# Tuning a minibinder against a plant Gnk2-homologous domain

The target is the Gnk2-homologous domain of cysteine-rich receptor-like protein kinase 38 from Arabidopsis thaliana.

Target sequence: GFICVGSSFPTNSSYQKNRDSLFSTLSDKVTTNGGFYNASLDGVHVVGLCRRDYDRQGCINCVEESIRQIKTSCSNRVQSFHCNSDDRERVSCLVRTTDQST

Starting binder sequence: QFKSLQDLFDSPLAEVFRDNFPEIFEKFKEIAKETGFDPNGSFKDFIKNNLDILRKMVENFLKKHGEKATPELVQTGMLFIKLAFGSKSAFSN

All structures and binding outcomes here come from computational prediction, not from measurement.

## The strands and their hydrophobic surface

Problem 1. Binder D38 has no steady target contact, while the backbone of binder L83 hydrogen-bonds to target R96. What do D38->R and L83->F do?

Solution. The pair is predicted to diminish binding, so the starting design remains the parent sequence, the base for the next step. The variant cannot be placed reliably on the target, leaving no contacts to explain why.

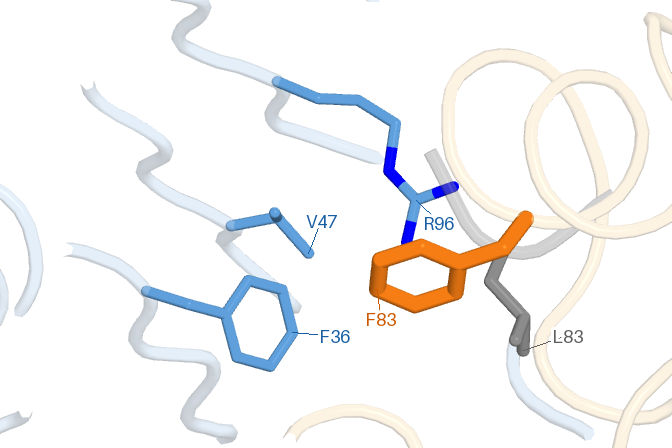
Binder L83->F near target F36, V47 and R96, with the old side chain gray, the new one orange and target residues blue. Each close-up shows one of several predicted models, with close polar atoms joined by dashes; the discussion ignores those that don't recur across predictions.

Problem 2. In binder helix 1, L5 rests against target F36 and N38; in helix 4, F43 covers target I3, V5 and F81. How do L5->D and F43->I fare?

Solution. They are predicted to boost binding greatly, and both enter the parent sequence. D5 stays against target F36 and hydrogen-bonds to N38. I43 keeps target V5 and F81 and adds a backbone hydrogen bond to Q79. The salt bridge to target R52 shifts from binder D19 to D10. A polar partner for asparagine and a less bulky helix 4 may both contribute.

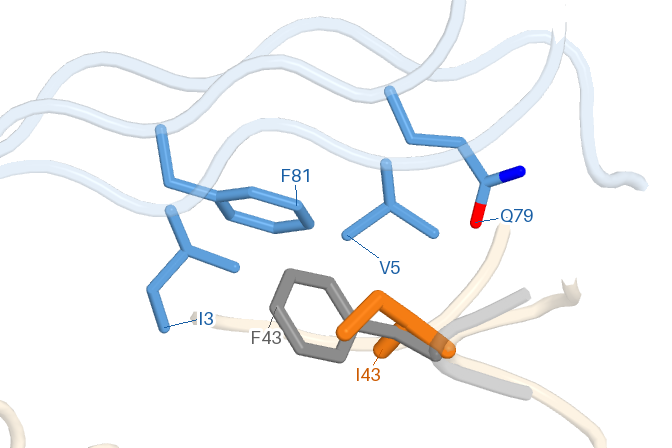
Binder F43->I beside target I3, V5, Q79 and F81.

Problem 3. F21, in binder helix 3, spans target L49, C50, R51, C83 and S92 through L94. What happens with F21->L?

Solution. This mutation is expected to help and is kept. Leucine touches only target L49 and C93, but binder F25 now reaches target H82, and binder F80 reaches target L49. The smaller side chain may let its neighbors settle closer.

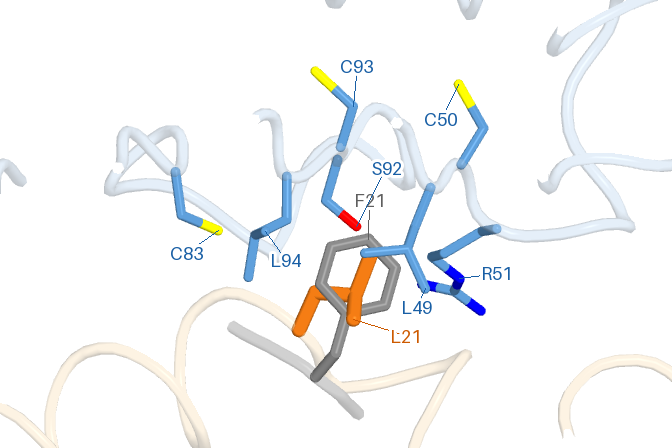
Binder F21->L among target L49, C83, C93 and L94.

Problem 4. Binder F25, in helix 3, lies against target G1 through I3, F81 through C83, and L94. Binder F80, in helix 6, meets target L49. What follows from F25->N and F80->W?

Solution. Predicted binding diminishes sharply, and the parent sequence stands. N25 only grazes target G1, and W80 finds no steady partner. A small polar amide probably cannot replace a ring on this largely hydrophobic patch, though W80 may share the blame.

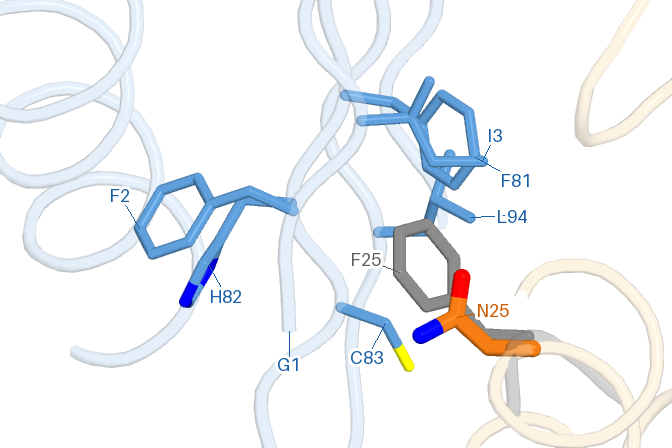
Binder F25->N with target G1, F2, I3, F81, C83 and L94.

## The rim and the contacts beside it

Problem 5. Binder Q6, in helix 1, touches target F36 and hydrogen-bonds to the N33 backbone. Binder loop residue S42 bonds to target Q100, and K44, in binder helix 4, to target Q100 and T102. What about Q6->K, S42->D and K44->S?

Solution. Predicted binding is about the same, and none is kept. K6 preserves the old contacts, D42 bonds to target Q79, and S44 has no steady partner. The new charges at binder 6 and 42 sit near like charges, target R52 and D99 respectively, so these polar positions seem fairly forgiving.

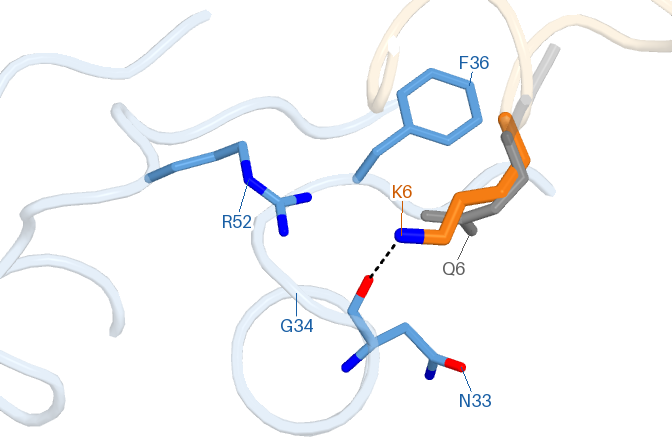
Binder Q6->K near target N33, G34, F36 and R52.

Problem 6. Binder F28, in helix 3, touches target I3; binder F85, in helix 6, touches target F81 and L94; and binder loop residue S92 bonds to the target S101 backbone. How do F28->Q, F85->N and S92->D play out?

Solution. They are expected to hurt badly and are dropped. No dependable bound arrangement emerges. Losing two hydrophobic rings is a plausible cause, but there are no contacts to confirm it.

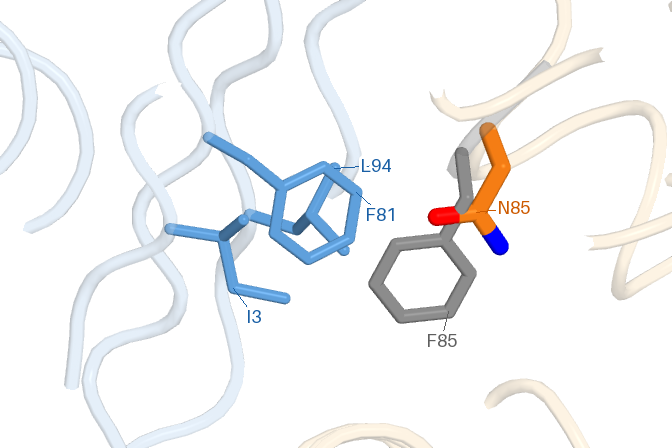
Binder F85->N with target I3, F81 and L94.

Problem 7. F9, in binder helix 1, contacts target G35, F36, L49 and R52. Binder A32, in helix 3, has no steady contact, and binder K44 bonds to target Q100 and T102. What comes of F9->Y, A32->L and K44->S?

Solution. The trio is predicted to boost binding and joins the parent sequence. Y9 keeps the ring's contacts and hydrogen-bonds to the backbone of target G35 and C50. L32 reaches target I3, while S44 touches target Q100 and bonds to the T102 backbone. The new hydrogen bonds or the added hydrophobic cover could explain the gain; this step cannot separate them.

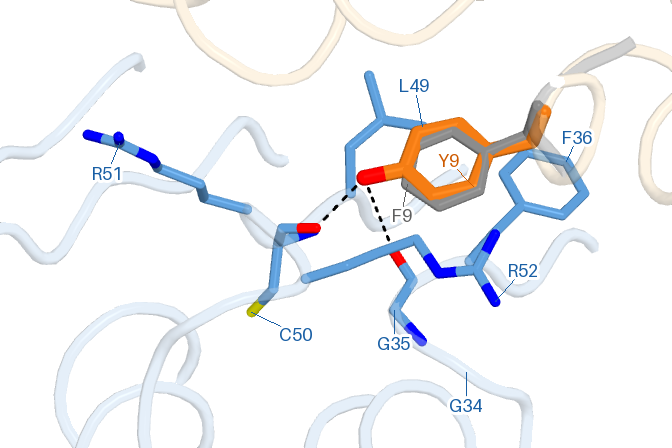
Binder F9->Y beside target G35, F36, L49, C50 and R52.

## The target's chain ends and neighboring strands

Problem 8. Binder loop residue K88 lies along target H45 and S101 and pairs backbone to backbone with target Q100. What does the charge reversal K88->E do?

Solution. It is expected to hurt, so lysine stays. E88 retains the backbone bond and target H45 but leaves S101, and binder S44 and S92 lose hydrogen bonds to the target's tail. Lysine's length or positive charge may help seat this loop.

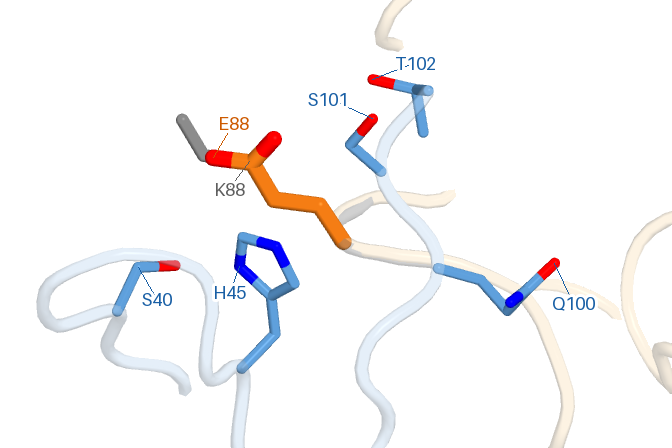
Binder K88->E near target H45, Q100, S101 and T102.

Problem 9. A84, in binder helix 6, only brushes target L49, F81, L94 and R96, and the binder's terminal N93 brushes target T102. Binder K88 holds target H45, Q100 and S101. How do A84->L, K88->D and N93->Q compare?

Solution. Binding is predicted to diminish, and the parent sequence is unchanged. L84 presses on target L49 and L94, while D88 and Q93 keep the old contacts. Binder F85, however, loses target L94. Leucine may crowd its neighbor, and an acid at binder 88 may again be unwelcome.

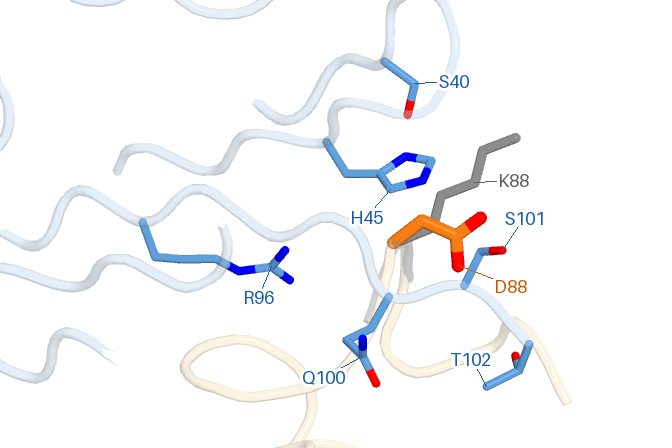
Binder K88->D near target H45, R96, Q100 and S101.

Problem 10. In binder helix 3, F25 spans target G1 through I3, F81 through C83, and L94, while binder F28 touches target I3. What is the effect of F25->I with F28->W?

Solution. This pair is expected to hurt severely and is discarded. I25 reaches only target C83 and L94, W28 scarcely meets target I3, and binder K29 and L32 lose target F2 and I3 respectively. Hydrophobicity alone seems insufficient: the shape of these side chains probably holds the helix against the target's first strand.

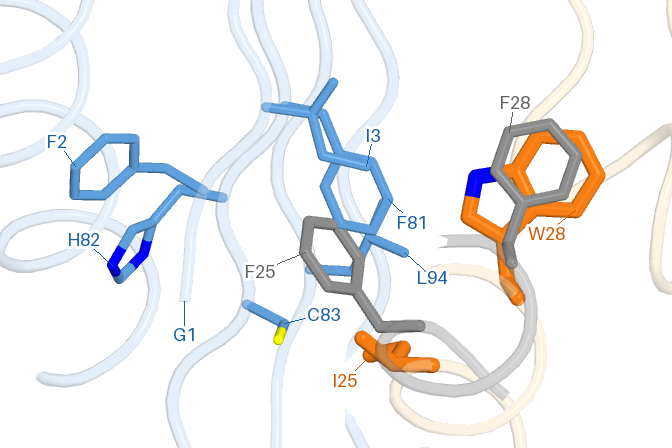
Binder F25->I and F28->W with target F2, I3, F81, C83 and L94.

Problem 11. In the binder's loops, N40 hydrogen-bonds to target R77, and S42 to target Q100. Binder S87 nestles against target Q100 through T102, its backbone bonded to target R96. What do N40->D, S42->N and S87->L bring?

Solution. They are predicted to diminish binding and are left behind. D40 forms a salt bridge with target R77, but N42 makes only glancing contacts. L87 touches target T102 and moves its backbone bond to T98. Disturbed contacts along the target's tail may outweigh the salt bridge.

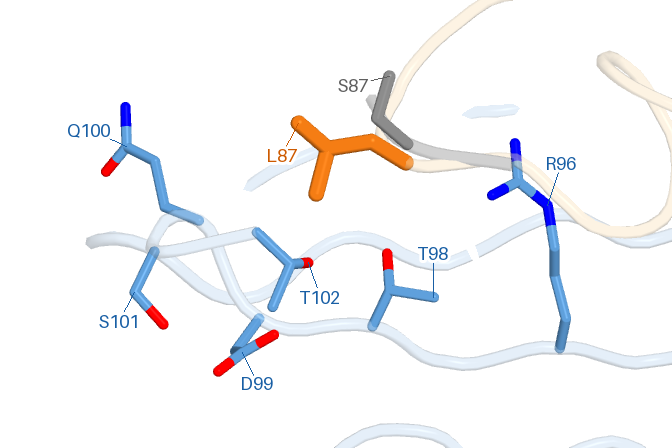
Binder S87->L beside target R96, T98, Q100 and T102.

Problem 12. D19, in binder helix 2, forms a salt bridge with target R51 but sits near the like-charged target D53. Binder E26, in helix 3, skims target G1, and binder S87 contacts target R96 and the tail. What about D19->E, E26->R and S87->A?

Solution. Expected binding hardly moves, so the parent sequence stays. E19 only grazes target R51, R26 has no steady contact, and A87 reproduces serine's contacts. This suggests that neither the salt bridge nor the serine hydroxyl is essential.

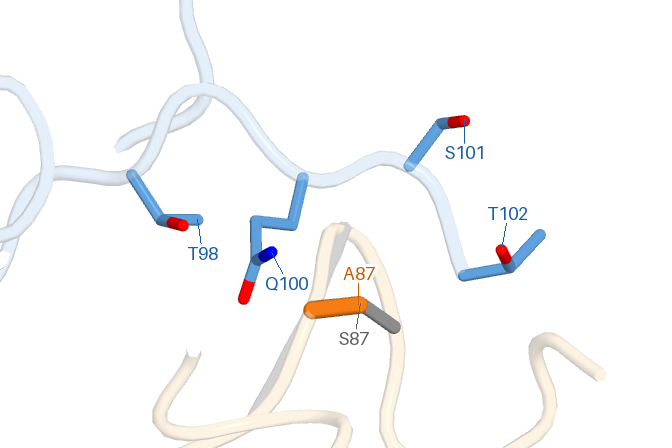
Binder S87->A beside target T98, Q100, S101 and T102.

Problem 13. Binder A84 lightly touches target L49, F81, L94 and R96, as binder N93 does target T102. How do the more hydrophobic A84->W and N93->L fare?

Solution. The prediction is that they hurt, and neither is retained. W84 contacts target L94 while binder F85 loses it, and L93 remains marginal. As with leucine in step 9, bulk at binder 84 appears to displace an existing contact.

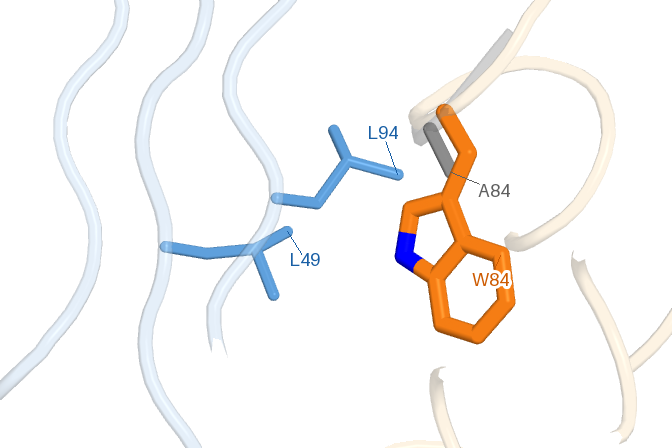
Binder A84->W with target L49 and L94.

## Around target F36, L49 and R96

Problem 14. Binder Y9 lies against target G35, F36, L49 and R52 and hydrogen-bonds to the backbone of target G35 and C50. What happens when Y9->F removes its hydroxyl?

Solution. Predicted binding is essentially unchanged, and tyrosine stays. F9 loses the hydrogen bonds but keeps the packing. The hydroxyl therefore seems to add little, pointing to binder L32, S44 or both as the source of the gain in step 7.

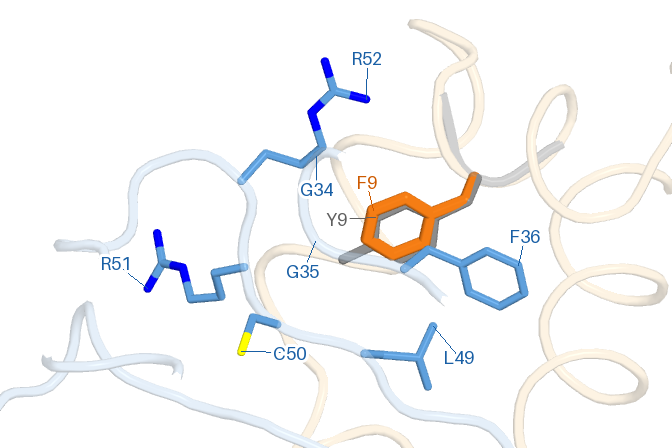
Binder Y9->F beside target G35, F36, L49, C50 and R52.

Problem 15. Binder Y9 covers the patch around target F36 and L49, binder L32 touches target I3, and binder K88 meets target H45, Q100 and S101. Where do Y9->G, L32->A and K88->I lead?

Solution. They are predicted to diminish binding greatly and are rejected. None of the new residues holds a steady contact, and binder D10 loses its salt bridge to target R52. Stripping three separate patches probably explains the size of the drop, and glycine may also loosen helix 1.

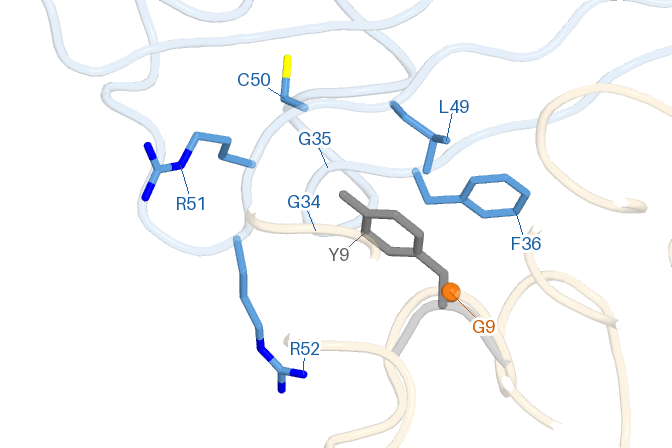
Binder Y9->G with target G35, F36, L49 and R52.

Problem 16. Binder A84 sits lightly near target L49, F81, L94 and R96, while binder S87 bonds to target R96 and lies against Q100 through T102. What results from A84->L with S87->N?

Solution. The combination is expected to hurt considerably, so the parent sequence holds. L84 again meets target L49 and L94, and N87 bonds to target T98 and S101. Meanwhile binder N40, G41 and S42 lose their hydrogen bonds to target R77, Q79 and Q100. The larger side chains may gain local contacts by pushing another loop out of position.

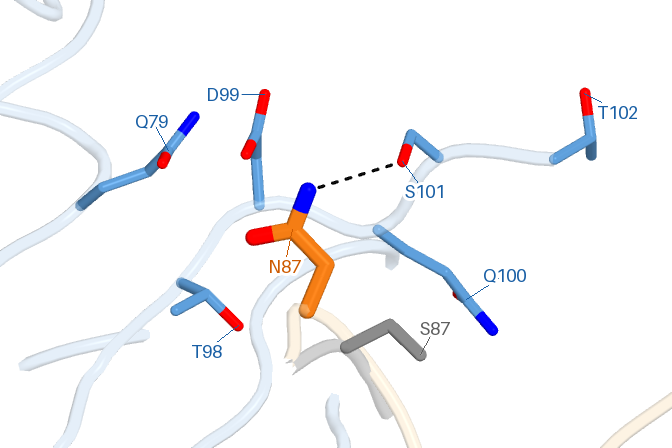
Binder S87->N near target Q79, T98, Q100 and S101.

Problem 17. D5, in binder helix 1, touches target F36 and hydrogen-bonds to target N38. What does one extra methylene, D5->E, do?

Solution. It is predicted to diminish binding, and aspartate stays. E5 makes the same contacts, so these do not explain the result. Farther away, target R96 loses backbone bonds from binder L83 and S87 and gains one from G86, hinting that the longer side chain shifts the binder.

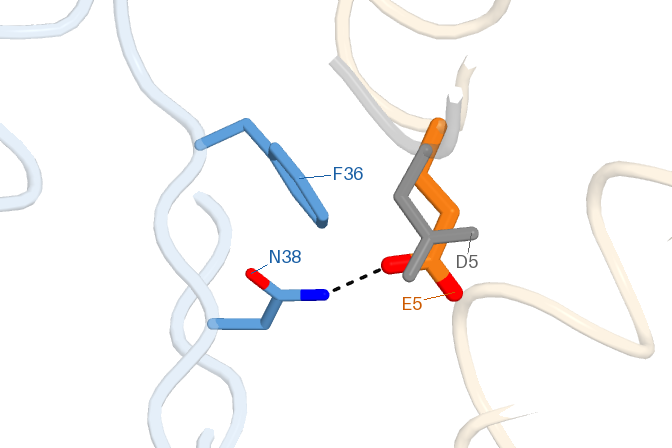
Binder D5->E beside target F36 and N38.

Problem 18. Binder L21, in helix 3, touches target L49 and C93, and binder loop residue P39 bonds through its backbone to target G6 and R77. How do L21->T and P39->E fare?

Solution. Expected binding stays level, and neither is adopted. T21 contacts target L49 and L94, and E39 preserves the backbone bonds. Threonine's methyl group may supply enough packing, while the bonds at binder 39 apparently do not require proline.

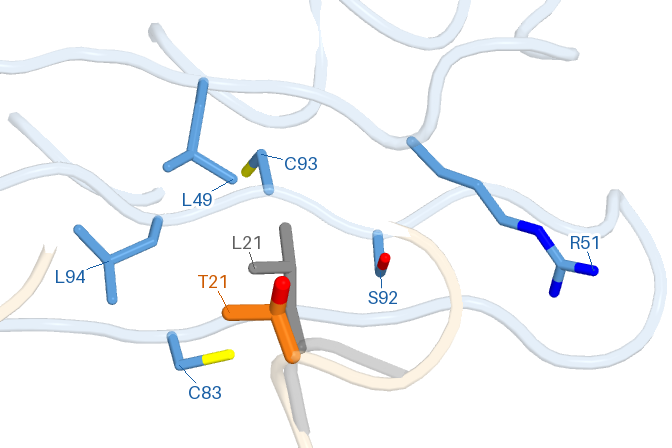
Binder L21->T among target L49, C83, C93 and L94.

## What this target wants from a binder

The best design is the parent sequence from step 7, carrying L5->D, F9->Y, F21->L, A32->L, F43->I and K44->S. Together these are predicted to boost binding greatly over the start, with a confidently modelled interface.

Final binder sequence: QFKSDQDLYDSPLAEVFRDNLPEIFEKFKEILKETGFDPNGSISDFIKNNLDILRKMVENFLKKHGEKATPELVQTGMLFIKLAFGSKSAFSN

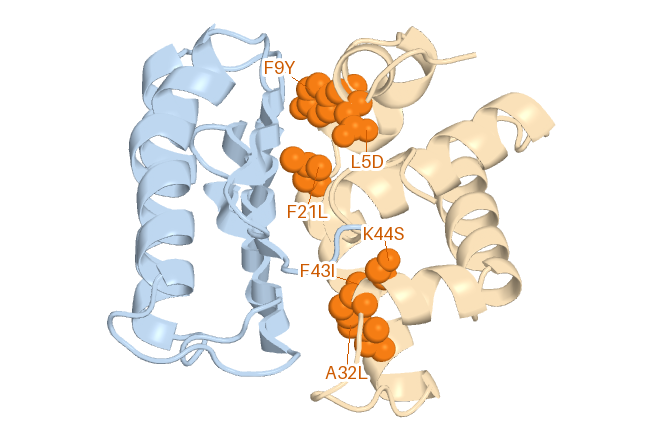
The final complex, with the target pale blue, the binder pale orange and side chains that differ from the start as orange spheres.

The predictions favor well-fitted hydrophobic cover over target I3, V5, L49, F81 and L94. Binder F25 sits at its center, supported by F28, L32, I43 and F85. Binder position 9 suits either phenylalanine or tyrosine, whereas position 21 does better with leucine or threonine than with phenylalanine.

At the rim, the predictions favor aspartate over glutamate at binder 5, facing target N38, and lysine at binder 88, along target H45 and S101. They also favor small residues near the end of helix 6: alanine at binder 84, and serine or alanine at 87.

They disfavor replacing the rings at binder 25, 28 and 85, placing glycine at 9, adding bulk at 84 or 87, and putting an acid at 88. Most of these cautions rest on combined mutations, so each position's share is an inference. A new contact is best judged alongside whatever it displaces.